# Side-chain replacements in a minibinder against a Desulfoluna receiver domain

The target is a response regulator receiver domain-containing protein from Desulfoluna.

Target sequence: MVSLLVIDDDEALLNLYRLMLKRQGYRVHTAASGETGIRMFENGDYALVITDLVMGGMSGNGVAEYIRRSEKGVIPIIGVSGTPWQADARHFDAVMEKPVSMKDLVSSIRLLVGPPLEGEVAQRSGGVLRS

Starting binder, a helical design of 73 residues: DKEELLKKMKENLERYKENLKGSIDELVEFLKENEGTSEEDRKIIVDFIKSQAKEYLKYKKEFEEFKKEIERQ

Predicted structure:
Amino acid sequence: MVSLLVIDDDEALLNLYRLMLKRQGYRVHTAASGETGIRMFENGDYALVITDLVMGGMSGNGVAEYIRRSEKGVIPIIGVSGTPWQADARHFDAVMEKPVSMKDLVSSIRLLVGPPLEGEVAQRSGGVLRS
Amino acid sequence: DKEELLKKMKENLERYKENLKGSIDELVEFLKENEGTSEEDRKIIVDFIKSQAKEYLKYKKEFEEFKKEIERQ
């Protein structure tokens, strides 16, 4: 089962991500701060990280930079933001604008890490996943 | 520069509003199609919509305040 780490200081958003991404078959772990997210990243194995850019304390750019410098630095990272121009694109595999469409988010996750269940075949064609 | 930032903020505000409408439409469709949407799941969706609408109003206020600051200078 594919495990995701979602970092955002908005609990309403974290609750929605857990609901909607779990229904897609992902195992979802959430952190309410960049600092907690990094501790979870260090102590767990995740296929992909989704992080908010603007948070109290450590920013999503800071989280992404930390991950990139780590031994697991190749893990895909999706940045999400209401102010996407503030993203340091060098650290992210994708940056999405809030409010994020759940369909678009799931499509990006499938593109970057494949389907939620091992053995399920996803089409890869130039970064487009459509039915 | 300040005028370039103001332009980016305006464009972002318009996209945020459109994305919020799209998100609401998605979630309303989810609620209509559901069997077994619990009261708890329904509250999660409503709370998310409220949170995102509050964020939109926050960005709109920040844009208007920055615009006024530039005009005063």
């Amino acid at each position: 089962m594919v495990s995701l780490l979602v970092i955002d200081d908005d609990e309403a958003l974290l609750n929605l991500y857990r609901l909607m991404l779990k229904r897609q078959g992902y195992r979802v772990h959430t952190a309410a701060s960049g600092e907690t997210g990094i501790r979870m990243f260090e102590n767990g194995d995740y296929a992909l990280v989704i992080t908010d850019l603007v948070m109290g304390g450590m920013s999503g750019n800071g989280v992404a930079e930390y991950i990139r410098r780590s031994e697991k630095g190749v893990i895909p990272i999706i940045g999400v933001s209401g102010t996407p121009w503030q993203a340091d694109a060098r650290h992210f595999d994708a940056v999405m604008e809030k409010p994020v469409s759940m369909k678009d988010l799931v499509s990006s996750i499938r593109l970057l890490v494949g389907p939620p269940l091992e053995g399920e075949v996803a089409q890869r064609s130039g970064g487009v996943l459509r039915s | 520069d300040k005028e370039e930032l103001l332009k980016k903020m305006k464009e972002n505000l318009e996209r945020y509003k459109e994305n919020l409408k799209g998100s609401i439409d998605e979630l309303v469709e989810f609620l209509k199609e559901n069997e077994g949407t619990s009261e708890e799941d329904r509250k999660i969706i409503v709370d998310f919509i409220k949170s995102q609408a509050k964020e939109y109003l926050k960005y709109k206020k920040e844009f208007e305040e920055f615009k006024k600051e530039i005009e005063r200078q």

The site spans a helical face of the target (L13, N15, L16, L19, M20, R23), the nearby D10, a patch from G82 to W85, and a stretch from E97 to K103. All structures and outcomes here are computed, and none has been checked by experiment.

Each mutant is made from the reference, the best design so far, and compared with it. The starting binder is the first reference, and replacements carry forward only where stated.

## N12→R + R15→Q + L27→K + Q52→R

Given these replacements, predicted binding is greatly diminished. In the reference, binder N12 hydrogen-bonds to the target's G82 backbone, R15 pairs with target E97, L27 rests on target L16, and Q52 hydrogen-bonds to target D10. The mutant cannot be placed reliably, and no single replacement can be blamed.

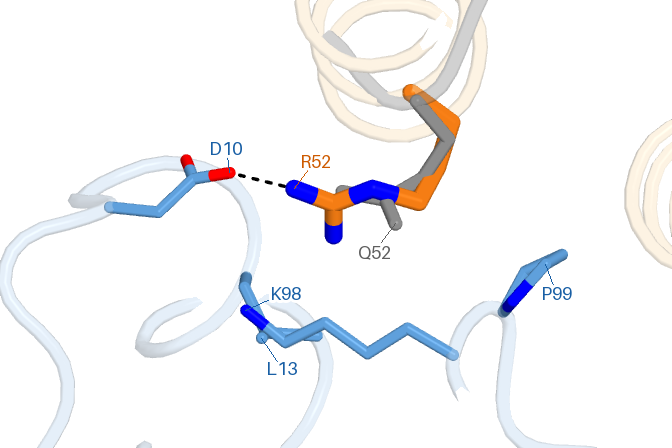
Binder Q52→R near target D10, L13, K98 and P99, with the old side chain gray, the new one orange and target residues blue. Dashes in these pictures mark polar contacts in a single prediction; a bond that most other predictions lack is treated as absent in the text.

## R15→F

Where R15→F is made, predicted affinity falls sharply. Arginine in the binder's first helix lies against target E97 and forms a salt bridge with it. Phenylalanine only grazes that glutamate and has no charge to offer, which probably explains the loss.

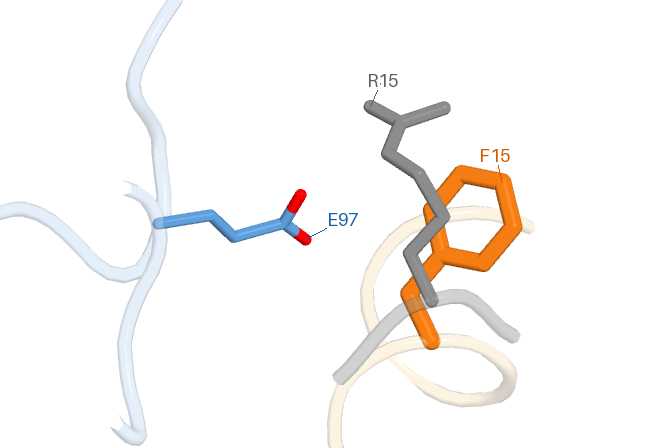
Binder R15→F beside target E97.

## N19→E

Provided N19→E is present, the binder's hold is expected to loosen greatly. Both side chains contact target P99, but elsewhere binder N12 loses its hydrogen bond, Y16 leaves target K98, and I44 leaves target L16. An added negative charge near target E97 may unsettle the pose.

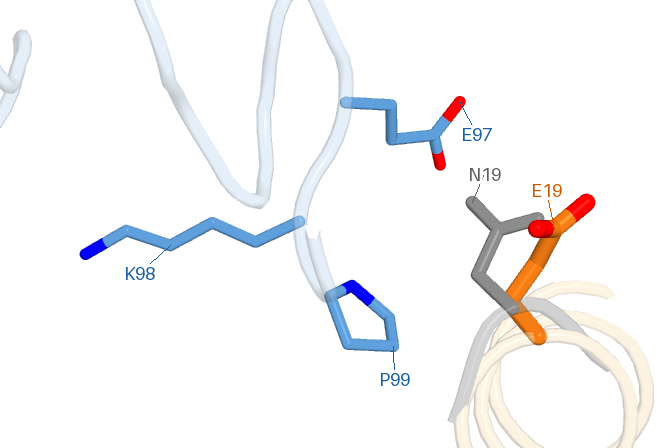
Binder N19→E with target E97, K98 and P99.

## R15→P

Given R15→P, the model expects weaker binding. The salt bridge to target E97 disappears, and proline, which also tends to distort helices, makes no lasting contact. Binder N19 picks up a hydrogen bond to E97, perhaps explaining why this costs less than phenylalanine.

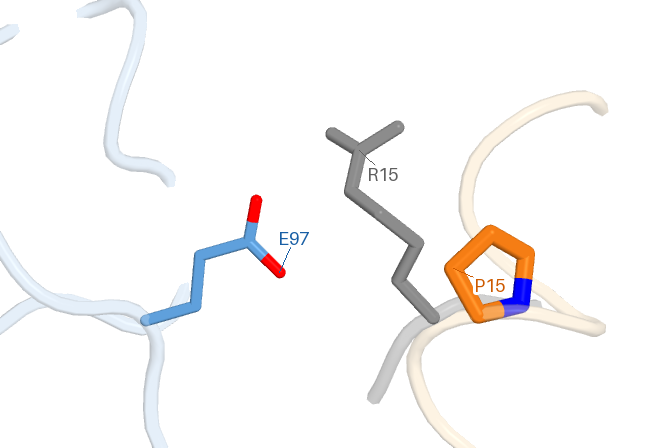
Binder R15→P beside target E97.

## Y16→V + V28→A + I44→M + Q52→M

Where these replacements are made, computed affinity drops steeply. In the reference, binder Y16 covers target G82, K98 and P99, I44 meets target N15 and L16, Q52 reaches target D10, and V28 has no regular partner. No dependable pose emerges for the mutant. Losing the ring at position 16 is a plausible but unisolated cause.

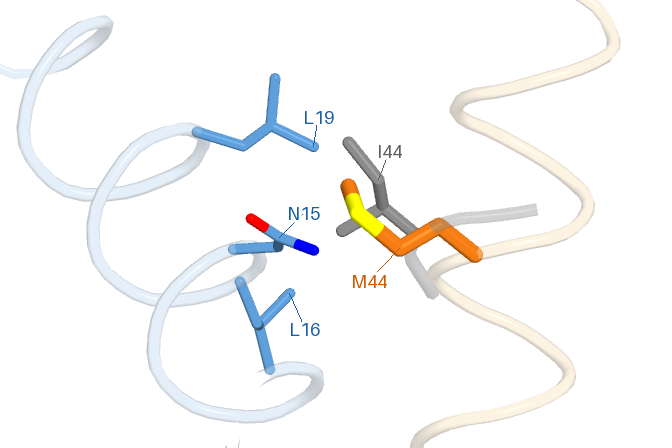
Binder I44→M near target N15, L16 and L19.

## M9→F

Provided M9→F is present, the modelled hold becomes much looser. Methionine lies against target W85, whereas phenylalanine finds no consistent partner, and binder N12, Y16 and I44 also lose contacts. The flexible chain may fit beside the tryptophan in a way a rigid ring cannot.

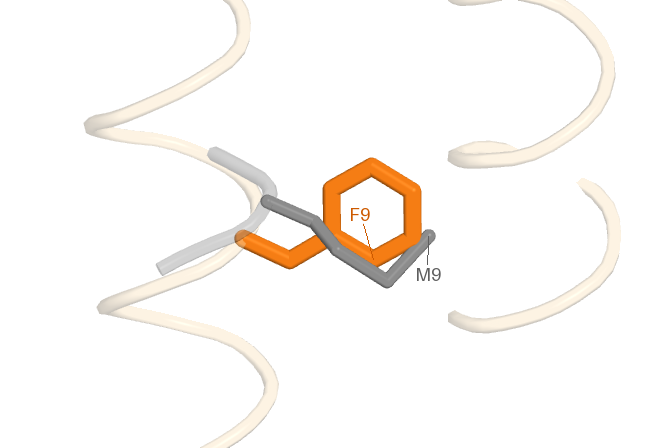
Binder M9→F, with the old binder laid onto the new pose and no target residue close enough to draw.

## K8→S + Y16→F + E26→A + E29→D

Given this set, predicted binding is diminished. Binder S8 no longer reaches target W85, and A26 gives up the glutamate's hydrogen bonds to target S101 and the M102 backbone. F16 keeps target K98 and P99 but leaves G82, while position 29 stays off the interface. Shortening the side chains at 8 and 26 may account for the decline.

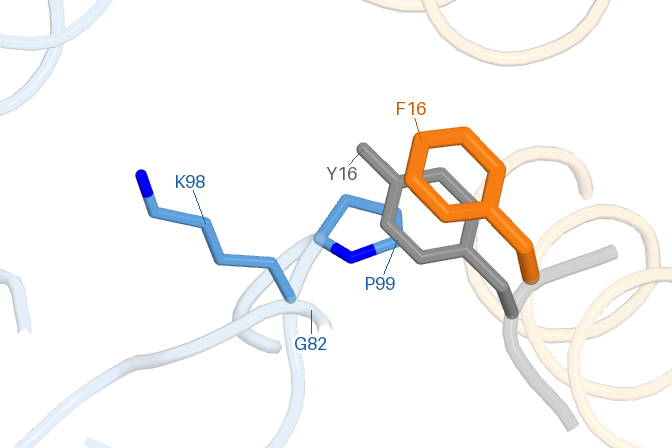
Binder Y16→F with target G82, K98 and P99.

## R15→E + N19→E + L20→M + Y59→F

Where these replacements are combined, predicted affinity falls a long way, and the complex has no trustworthy pose. In the reference, binder N19 and L20 contact target P99, and Y59 contacts target G82 and T83. Reversing the charge at position 15 probably turns attraction to target E97 into repulsion, and N19→E is already unfavorable alone.

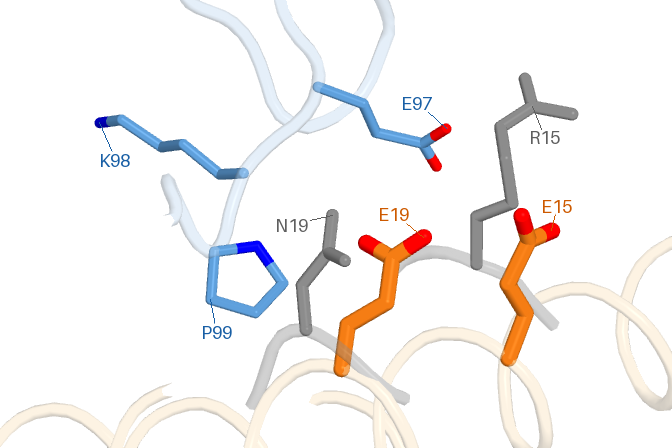
Binder N19→E and R15→E near target E97, K98 and P99.

## F48→Y

Provided F48→Y is present, the binder's hold is predicted to tighten. The ring, in the second helix, still sits on target L13 and L16, and binder E26 gains contact with target M102. The added hydroxyl has no evident hydrogen-bond partner, so the contacts do not fully explain the gain. This mutant becomes the reference.

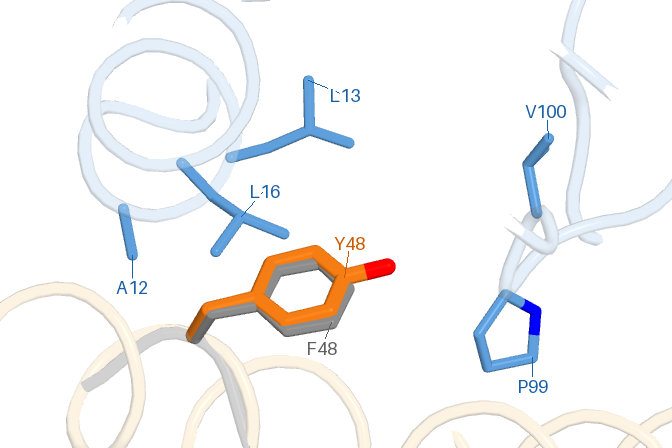
Binder F48→Y among target A12, L13, L16, P99 and V100.

## Q52→M

Given Q52→M, expected binding is essentially unaltered. Methionine keeps the contact with target P99 but cannot replace the hydrogen bond to target D10, and binder M9 slips off target W85. That hydrogen bond appears dispensable, though the reference keeps Q52.

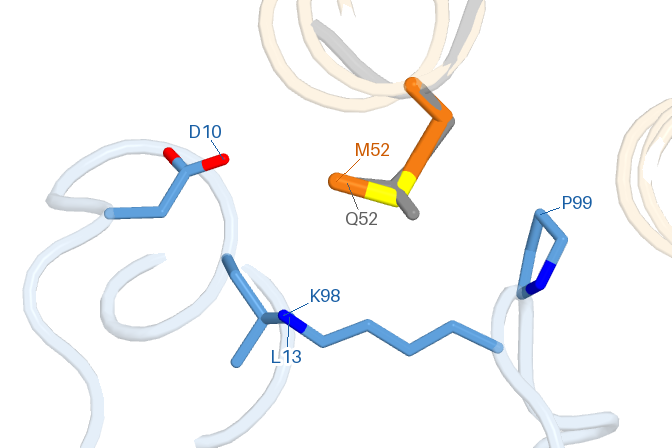
Binder Q52→M with target D10, L13, K98 and P99.

## K8→L + N19→I + L20→I + Y48→F

Where these replacements are made, modelled affinity drops sharply. Binder I19 and I20 still meet target P99, I19 adds target E97, and F48 stays on the target's leucines. However, L8 loses the lysine's faint contact with target W85, M9 and N12 also leave it, and N12 loses its hydrogen bond. Release of this end of the helix probably matters, but its cause is not isolated.

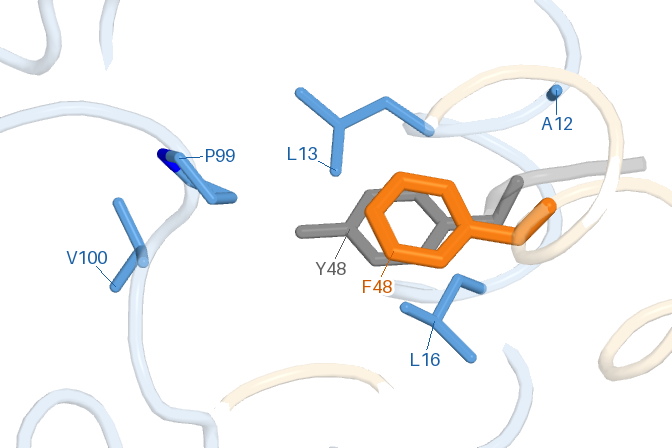
Binder Y48→F among target A12, L13, L16, P99 and V100.

## M9→R

Provided M9→R is present, the hold is expected to loosen. Arginine does not take over methionine's contact with target W85, binder N12 loses its bond to target G82, and Y59 leaves target T83. Together with the phenylalanine result, this suggests that the position needs both flexibility and nonpolar character.

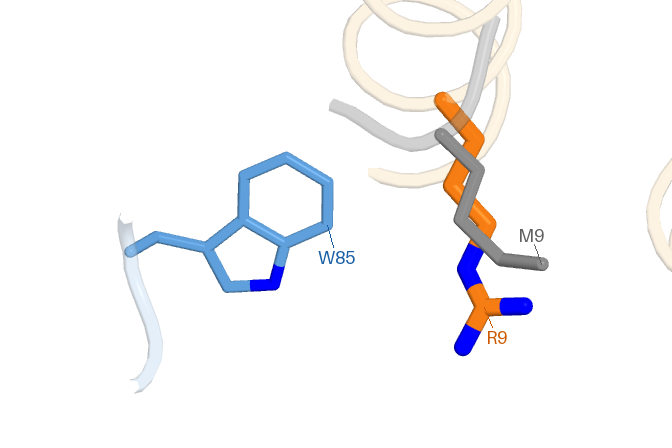
Binder M9→R beside target W85.

## Y16→E

Given Y16→E, the model expects far weaker binding. The ring's contacts with target G82, K98 and P99 give way to a carboxylate close to the like-charged target E97. Binder M9 and N12 also detach from the W85 patch. Lost packing and repulsion probably both contribute.

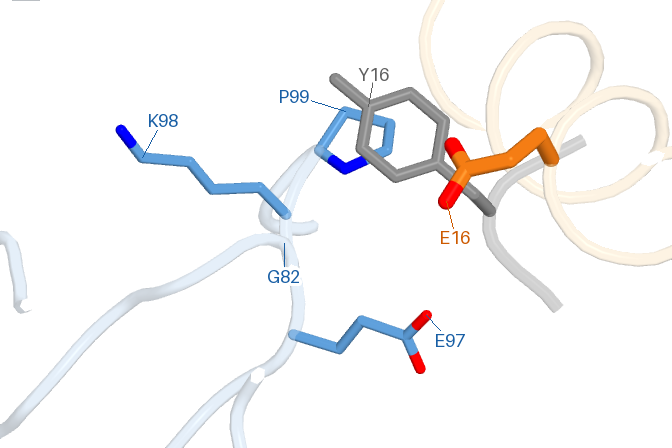
Binder Y16→E with target G82, E97, K98 and P99.

## D41→E

Where D41→E is made, predicted affinity is roughly preserved. The longer side chain stays on target L19 and adds a salt bridge to target R23. The pair may gain little because it must compete with water, and the reference is unchanged.

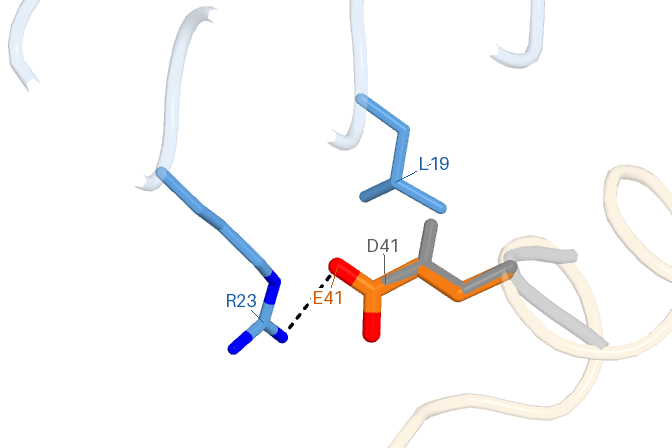
Binder D41→E with target L19 and R23.

## N12→W + Y16→F + N34→Q + I45→M

Provided these replacements are present, the computed hold loosens. Binder W12 keeps the backbone hydrogen bond and spreads across target G82 to W85, and Q34, in the loop, preserves a hydrogen bond to target R23. However, F16 leaves target G82, M45 only brushes target L19 where isoleucine sat firmly, and R15 packs less against target E97. Broader coverage at one position does not ensure a better interface.

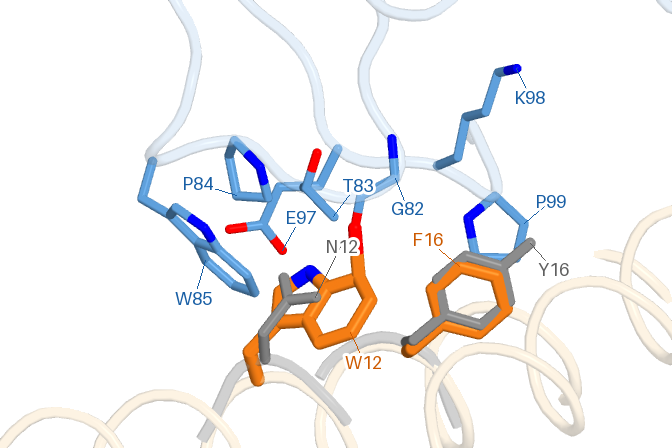
Binder N12→W and Y16→F with target G82 to W85 and E97 to P99.

## K8→I + Y16→F + D41→V + Y59→L

Given this combination, predicted binding is improved. Binder I8 settles on target W85, which lysine only grazed, and V41 replaces a charged group against target L19. F16 retains the tyrosine's contacts, while L59 keeps target G82 but leaves T83. Better matching of nonpolar surfaces is a likely reason, although no replacement can be credited alone. The whole set passes into the new reference.

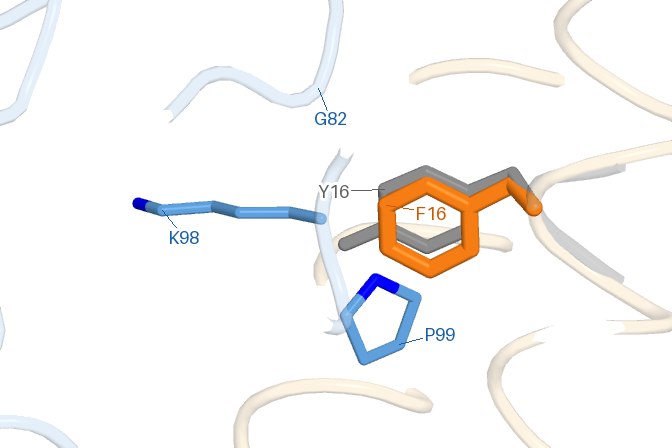
Binder Y16→F against target G82, K98 and P99.

## L20→Y

Where L20→Y is made, expected affinity stays about level. Tyrosine rests on target P99 as leucine does, and its extra bulk finds no new partner. The reference keeps L20.

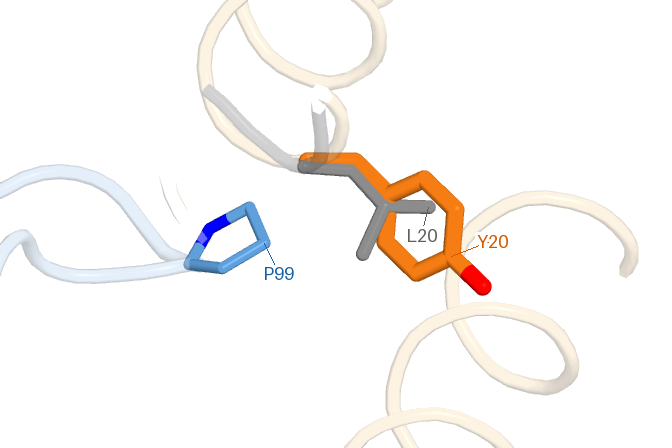
Binder L20→Y beside target P99.

## V41→I

Provided V41→I is present, the binder's grip is predicted to hold about steady. Both branched side chains contact target L19, and the additional carbon brings no apparent benefit. The reference keeps V41.

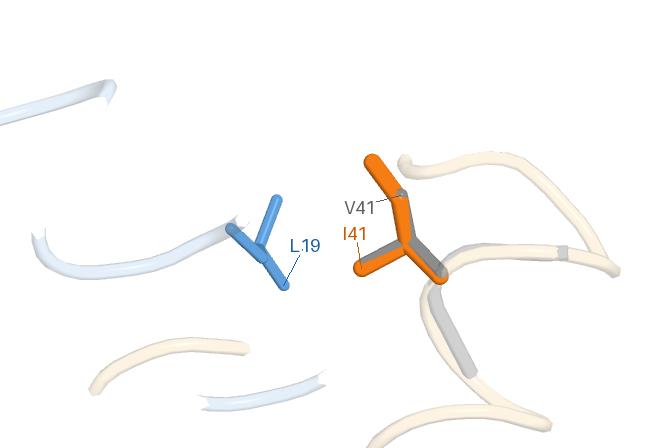
Binder V41→I beside target L19.

## The final design and what the target wants

The best design carries K8→I + Y16→F + D41→V + F48→Y + Y59→L. It has a confidently modelled interface and is predicted to bind better than the starting binder.

Final sequence: DKEELLKIMKENLERFKENLKGSIDELVEFLKENEGTSEEVRKIIVDYIKSQAKEYLKLKKEFEEFKKEIERQ

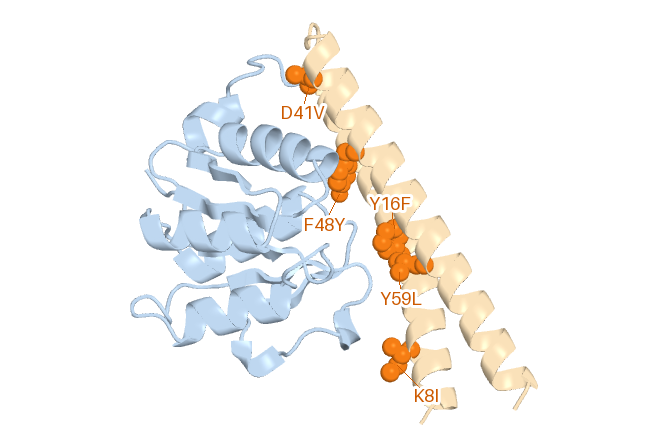
The whole final complex, with the target pale blue, the binder pale orange and the side chains that differ from the start as orange spheres.

Along the binder's first helix, the predictions favor nonpolar I8 and flexible M9 against target W85, with N12 hydrogen-bonded to the target's G82 backbone. They favor arginine at 15 opposite target E97 and an aromatic ring at 16 over target G82, K98 and P99. Binder E26 ties down the target's M102 and K103 backbone, though its contribution is never isolated.

On the second helix, the predictions favor tyrosine at 48 on target L13 and L16. Binder positions 20, 41 and 52 tolerate the alternatives tried singly, and an extra salt bridge from 41 earns no clear gain.

The predictions argue against glutamate at binder positions 16 and 19, near target E97, against replacing R15, and against phenylalanine or arginine at 9. Loss of the N12 hydrogen bond repeatedly accompanies weaker predicted binding, so designs that keep this end of the helix seated are favored.